Reading mutations in a minibinder against a Bacteroides protein

The target is a phage integrase SAM-like domain-containing protein from Bacteroides.

Target sequence: MKQKLLLEMLSSTILELRANGQWGTAHVYRSARNSFSAFNDDKDIPFCKLNPNLLKRFEIYLRQRRCSWNTVSTYMKVLRAVYNRAVDNGYALYIPRLFRHVHTSVCADQRRSLDASDIGNFYR

Starting minibinder sequence: NEELEELQEAIFQILLQQFLAEFDEQGPSDGDESEKAFEEAFEGLMDYIDELQEMLEEAAEAAQ

Predicted complex (target, then binder):
């Protein structure tokens, strides 16, 4: 079976966002993609290799590069959105508590996330 | 408390969505210069929101 890869799916999501006219959101996804790529020596990974320890190391990497906690949580929300899409599409298995050890929200529980569906807030 | 955290997240979402909407109106980005300009503006926004969230925490503590 073909393994779906994280950076590959981030790139395809960026294309969808641009096609929908969501240029700002596409920039955020690209920044997250570029940061993870740099963290992982420019190598992609399959979704089955995501785990809480890897995500924690990515968080530490971002903080070492002096990213604010708001930036960290934004990038983690991007990764979570792509992961959830992968699970919904059958590309990845659900991993309980995958993001529980990293900041996916600065001040709130995990009820809120940055993803493609956030377009609704744009038209308020 | 939960009310403070909800307010802090709501402010974050509102400001972020307004920021993204401004970039959506500008249309397609043109390579590295546009991406770098976005990154600088984005980081400035994140720092600004962090300051607002800290001020809200201080105000909430003072009101108790």
């Amino acid at each position: 079976m073909k393994q779906k890869l994280l950076l590959e799916m981030l790139s395809s999501t960026i294309l969808e966002l641009r096609a929908n006219g969501q240029w700002g959101t596409a920039h955020v996804y690209r920044s997250a993609r570029n940061s993870f790529s740099a963290f992982n020596d420019d190598k992609d990974i399959p979704f089955c290799k995501l785990n809480p320890n890897l995500l924690k190391r990515f968080e530490i990497y971002l903080r070492q590069r002096r990213c604010s906690w708001n930036t960290v949580s934004t990038y983690m929300k991007v990764l979570r959105a792509v992961y959830n899409r992968a699970v919904d599409n059958g590309y990845a298995l659900y991993i309980p508590r995958l993001f529980r050890h990293v900041h996916t929200s600065v001040c709130a529980d995990q009820r809120r996330s940055l993803d493609a569906s956030d377009i609704g807030n744009f038209y308020r | 408390n939960e009310e403070l955290e909800e307010l802090q997240e709501a402010i974050f979402q509102i400001l972020l969505q307004q920021f993204l909407a401004e970039f959506d109106e500008q249309g397609p980005s043109d390579g590295d210069e546009s991406e770098k300009a976005f990154e600088e503006a984005f980081e400035g926004l994140m720092d600004y929101i962090d300051e607002l969230q800290e001020m809200l925490e201080e105000a909430a503590e003072a009101a108790q």

Nothing here is measured in a laboratory: the structures and the effects on binding are all computed predictions.

What happens when the starting binder, the initial reference, is changed from S to M at position 29, in the loop between its helices?

Result: The mutation is predicted to be tolerated, and the reference stays. Serine forms a hydrogen bond with target H27, whereas methionine only brushes that ring. In this setting, the bond appears to be dispensable.

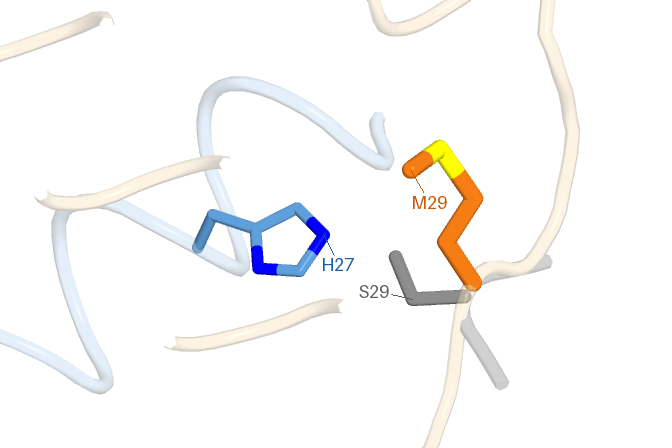
S to M at position 29 beside target H27, with the old side chain in gray, the new one in orange and target residues in blue. Throughout, dashed lines are the polar contacts of just the one model drawn; only those that persist from model to model count as bonds in the text.

How does the design fare with E to G at position 43, in the second helix?

Result: Computed binding is about the same, so glutamate is kept. It only grazes target T71, and glycine has no lasting contact with the target. Removing so peripheral a side chain probably takes little from the interface.

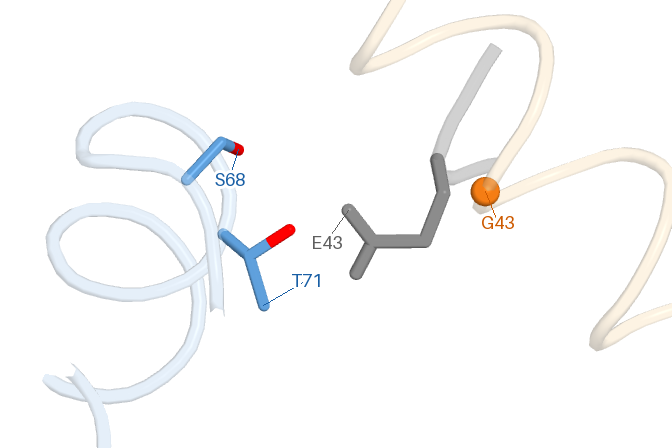
E to G at position 43, shown with target S68 and T71.

What is the effect of F to A at position 23, in the first helix?

Result: This design is predicted to bind about as well as the reference, which it does not replace. Phenylalanine and alanine alike make only faint contact with target W23 and G24. A large aromatic ring can lie near a target yet seemingly contribute little unless it packs closely.

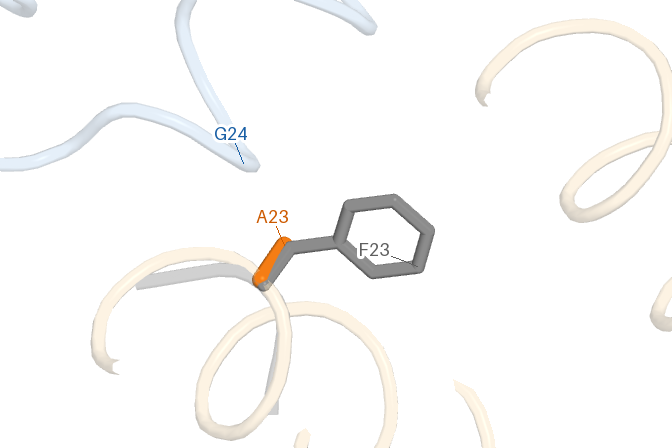
F to A at position 23, with target G24 alongside.

What about F to I at position 42, in the second helix?

Result: Computed binding goes down sharply, and the mutation is dropped. In the reference, the phenylalanine rests against target V28 and T74. With isoleucine, the binder cannot be placed reliably, so there are no new contacts to compare. Both residues are hydrophobic, which suggests that this patch needs the reach or flat shape of the ring as well.

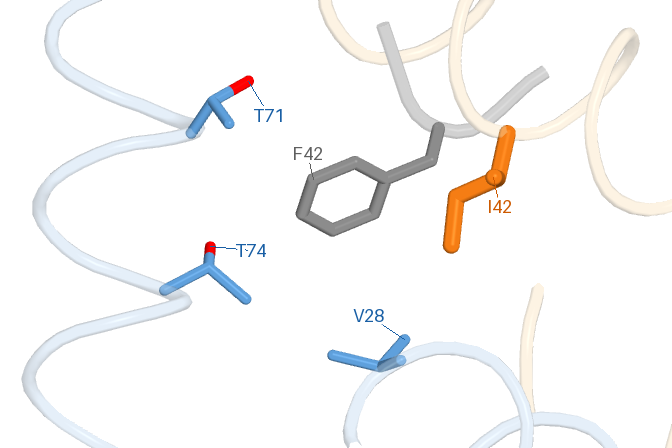
F to I at position 42, among target V28, T71 and T74.

How does L to N at position 20, in the first helix, compare with the reference?

Result: It is predicted to be damaging, and leucine stays. Leucine lies against target G24, where the absence of a side chain leaves the helix backbone accessible. The asparagine design yields no trustworthy bound structure. A polar amide is plausibly a poorer cover for that surface than a nonpolar group of similar size.

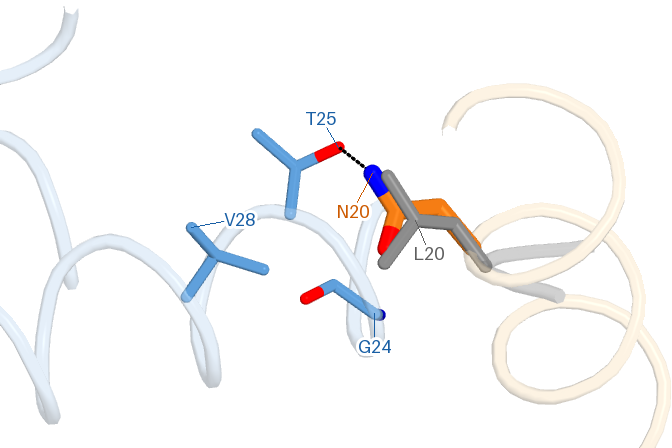
L to N at position 20, shown with target G24, T25 and V28.

What follows from E to W at position 5, near the start of the first helix?

Result: Computed binding holds roughly level, and the reference is unchanged. Glutamate sits against target C107, and tryptophan keeps that contact while extending to target A108. Touching more of the target brings no evident predicted benefit here.

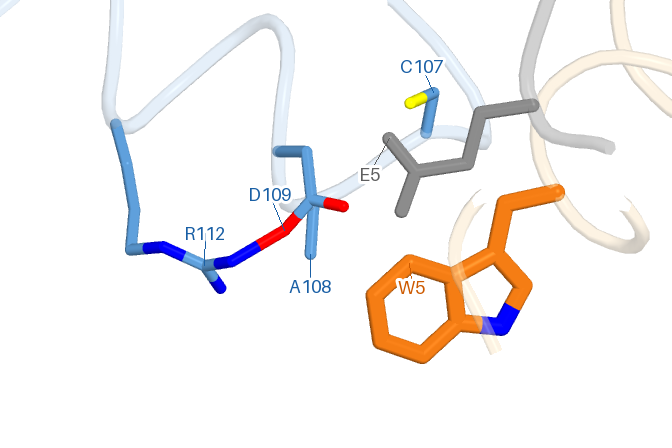
E to W at position 5, with target C107, A108, D109 and R112.

How does the binder respond to M to Q at position 46, in the second helix?

Result: Computed binding goes down, so methionine is retained. It nestles against target N70 and T71, while the glutamine design has no dependable placement. Although these target residues are polar, they also offer carbon atoms for packing. The flexible, nonpolar methionine may suit them better than an amide that must shed water to be buried.

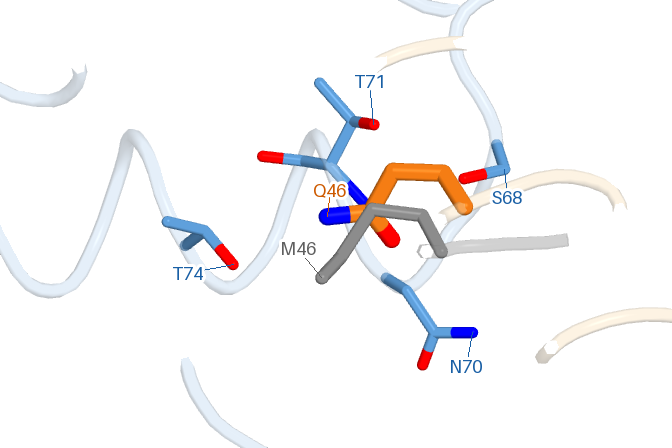
M to Q at position 46, near target S68, N70, T71 and T74.

What does S to A at position 34, early in the second helix, do?

Result: Computed binding goes up markedly, and this design becomes the reference. Serine and alanine each just skim target H27, so direct contact does not explain the gain. One helical turn away, however, binder F38 now packs against target G24. Alanine favors a helix more than serine does, and it may steady this segment and help seat the aromatic ring.

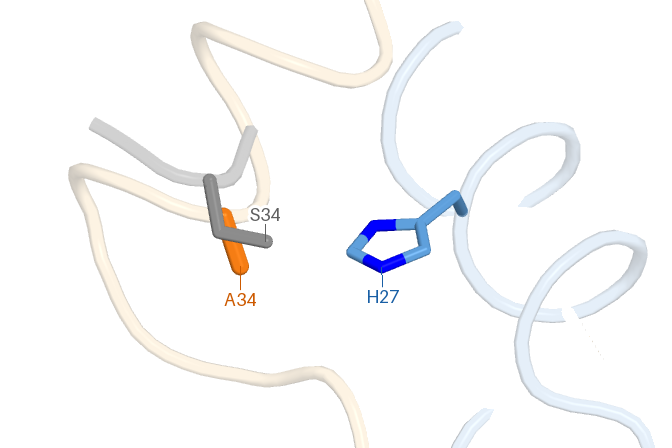
S to A at position 34, shown beside target H27.

With binder A34 in place, what comes of S to L at position 29, in the loop?

Result: The mutation is predicted to be damaging and is set aside. In this reference, binder S29 hydrogen bonds to target H27 through its backbone as well as its side chain, whereas leucine hardly meets the histidine. Packing is also lost between binder E9 and target S105, binder D30 and target R18, and binder F38 and target G24. Methionine is tolerated here in the starting design, so serine may matter more once the loop is engaged in this way.

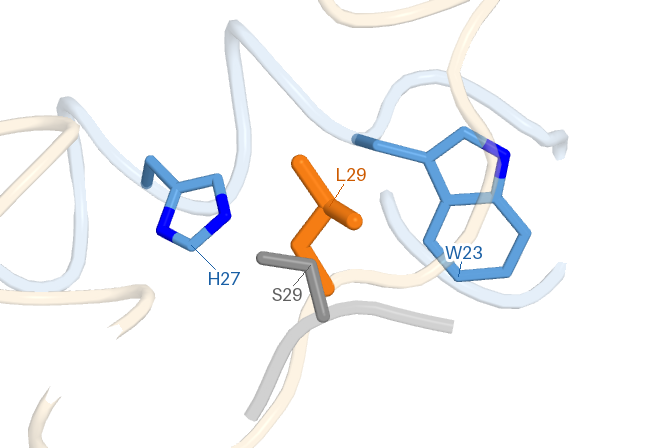
S to L at position 29, with target W23 and H27.

How does a short, acidic side chain fare there, with S to D at position 29?

Result: Computed binding goes down, and serine remains. Aspartate makes only glancing contact with target R18 and H27, without serine's hydrogen bonds. Binder D30 no longer packs against target R18, nor binder F38 against target G24. Being small and polar is apparently not enough to stand in for the hydroxyl.

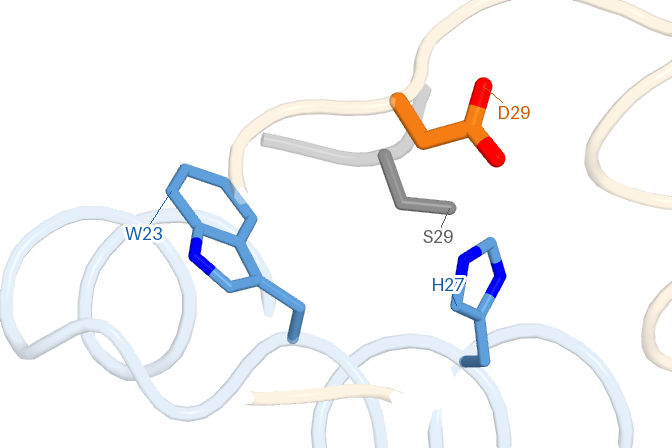
S to D at position 29, alongside target W23 and H27.

What is the outcome of Q to I at position 8, in the first helix?

Result: It is predicted to be severely damaging, and the reference stands. Glutamine lies against target V106, which isoleucine scarcely reaches, although binder F12 gains packing with that valine. The shorter, branched side chain may shift how the helix sits, but the contacts do not account well for so large a loss.

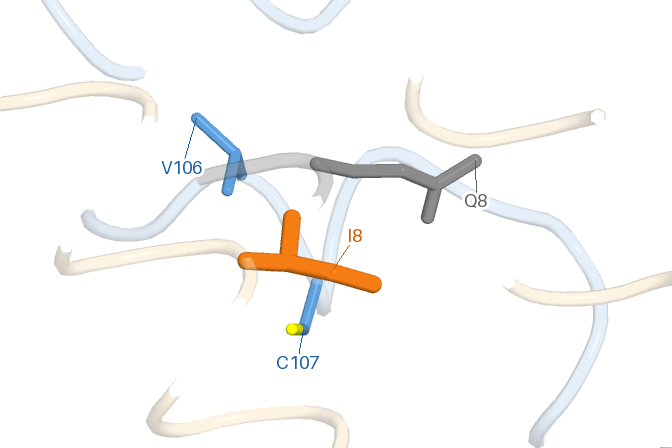
Q to I at position 8, shown with target V106 and C107.

What happens with P to L at position 28, in the loop?

Result: Computed binding goes down steeply, so proline is kept. Its ring packs against target W23, while leucine makes only marginal contact. The backbone hydrogen bond from binder S29 to target H27 disappears, as does the packing of binder D30 against target R18. Proline restricts the backbone, so it probably shapes the loop for its neighbors as well as meeting the tryptophan.

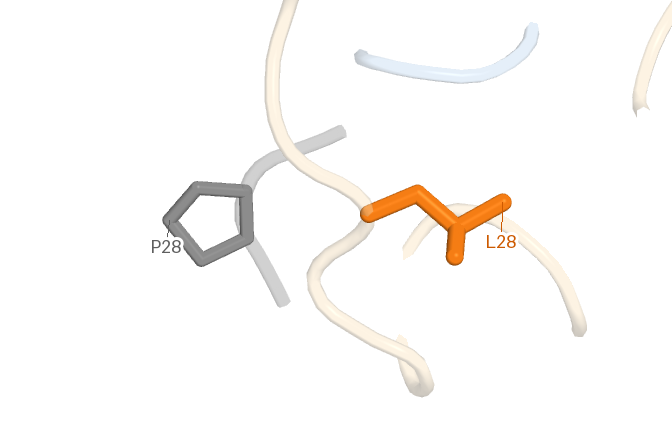
P to L at position 28, with the old binder laid onto the new pose and no target residue near enough to draw.

How does a long, basic side chain do in the loop, with S to K at position 29?

Result: Lysine is predicted to be damaging and is not carried forward. It only brushes target W23 and H27, the hydrogen bonds to the histidine vanish, and binder D30 loses its packing against target R18. Nonpolar, acidic and basic replacements all fall short of this reference, which points to the loss of serine's bonding more than to any particular charge.

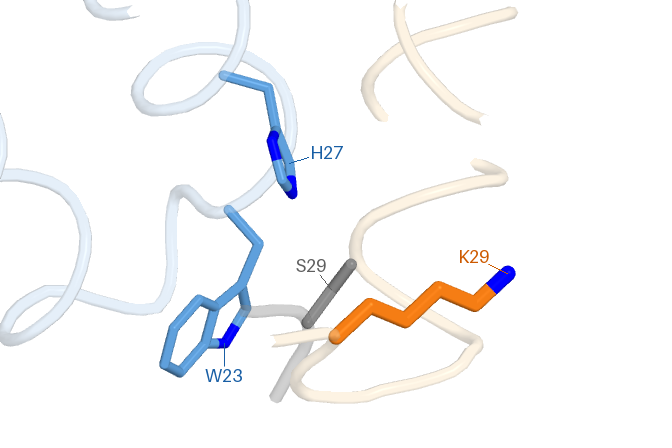
S to K at position 29, near target W23 and H27.

What is the effect of D to E at position 30, also in the loop?

Result: The mutation is predicted to be advantageous, and it joins A34 in the new reference. Aspartate packs against target R18 and forms a salt bridge with it. Glutamate keeps the salt bridge without the packing, and binder E39 gains a hydrogen bond to target S31. The extra methylene may preserve the charge pair while giving the second helix room to settle.

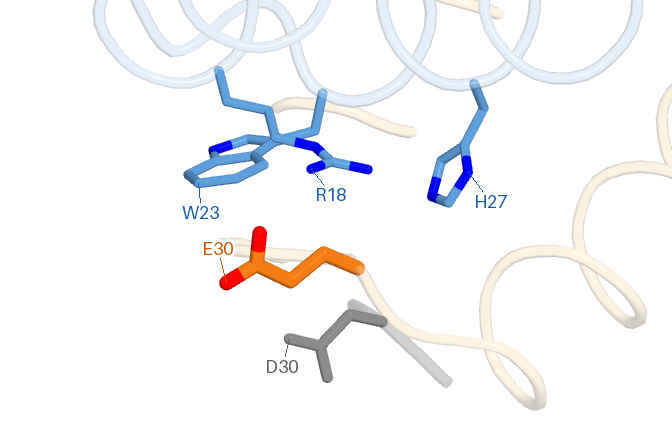
D to E at position 30, with target R18, W23 and H27.

Now that the binder carries E30, how does P to L at position 28 turn out?

Result: Computed binding again goes down by a wide margin, and proline stays. Close packing against target W23 gives way to a light touch. This time binder F23, which in the current reference packs against target W23, G24 and H27, loses those contacts. The same outcome in two backgrounds supports the idea that proline organizes its surroundings.

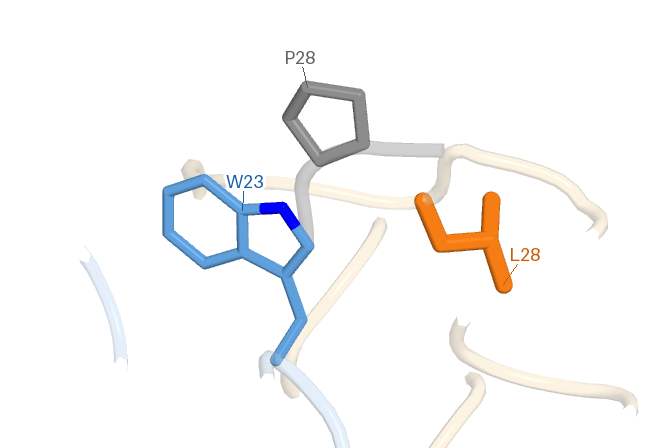
P to L at position 28, shown with target W23.

What comes of E to Q at position 35, in the second helix?

Result: Computed binding goes up, and this design takes over as the reference. Glutamate packs against target H27 and R30 and forms a salt bridge with the arginine. Glutamine gives up that bridge but keeps the packing, and it hydrogen bonds to the backbone and side chain of target H27 and to target S31. The backbone of binder G31 also gains a hydrogen bond to target R30. An amide can donate hydrogen bonds as well as accept them, which likely outweighs the lost charge pair.

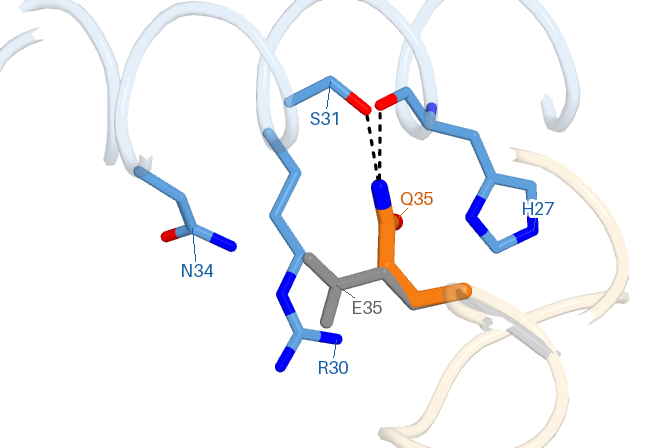
E to Q at position 35, among target H27, R30, S31 and N34.

The best design overall combines S to A at position 34, D to E at position 30 and E to Q at position 35. Its computed binding is far better than that of the start, and its interface is modelled with confidence.

Final sequence: NEELEELQEAIFQILLQQFLAEFDEQGPSEGDEAQKAFEEAFEGLMDYIDELQEMLEEAAEAAQ

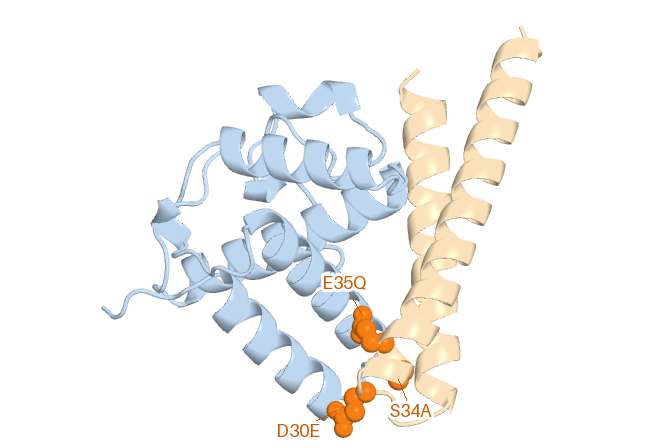
The whole final complex, with the target in pale blue, the binder in pale orange and the side chains that differ from the start as orange spheres.

Against this target, the predictions favor a nonpolar core, with binder L20 and F38 over target G24, F38 and F42 against target V28, F42 also against target T74, and M46 against target N70. They favor keeping the aromatic ring at position 42 over isoleucine, and avoiding polar amides at positions 20 and 46.

In the binder's loop, they favor proline at 28 against target W23, serine at 29 bonded to target H27, and glutamate at 30 paired with target R18. Leucine at 28 is best avoided, as are leucine, aspartate and lysine at 29. Just beyond the loop, alanine is preferred to serine at 34, and a neutral amide to an acid at 35, facing target H27 and S31.

Polar contacts complete the modelled interface: binder E9 with target K77, D24 with the backbone of target W23 and G24, D32 with target R30, E39 with target S31, and Q53 with target N70, though no mutation tests these positions. Binder position 8 favors glutamine over isoleucine. Positions 5 and 43 tolerate the mutations tried, as does 23 in the starting design, although its ring packs against the target in the final one. Above all, the predictions favor a well-fitted nonpolar core beside a loop and helix shaped to hydrogen bond around target H27.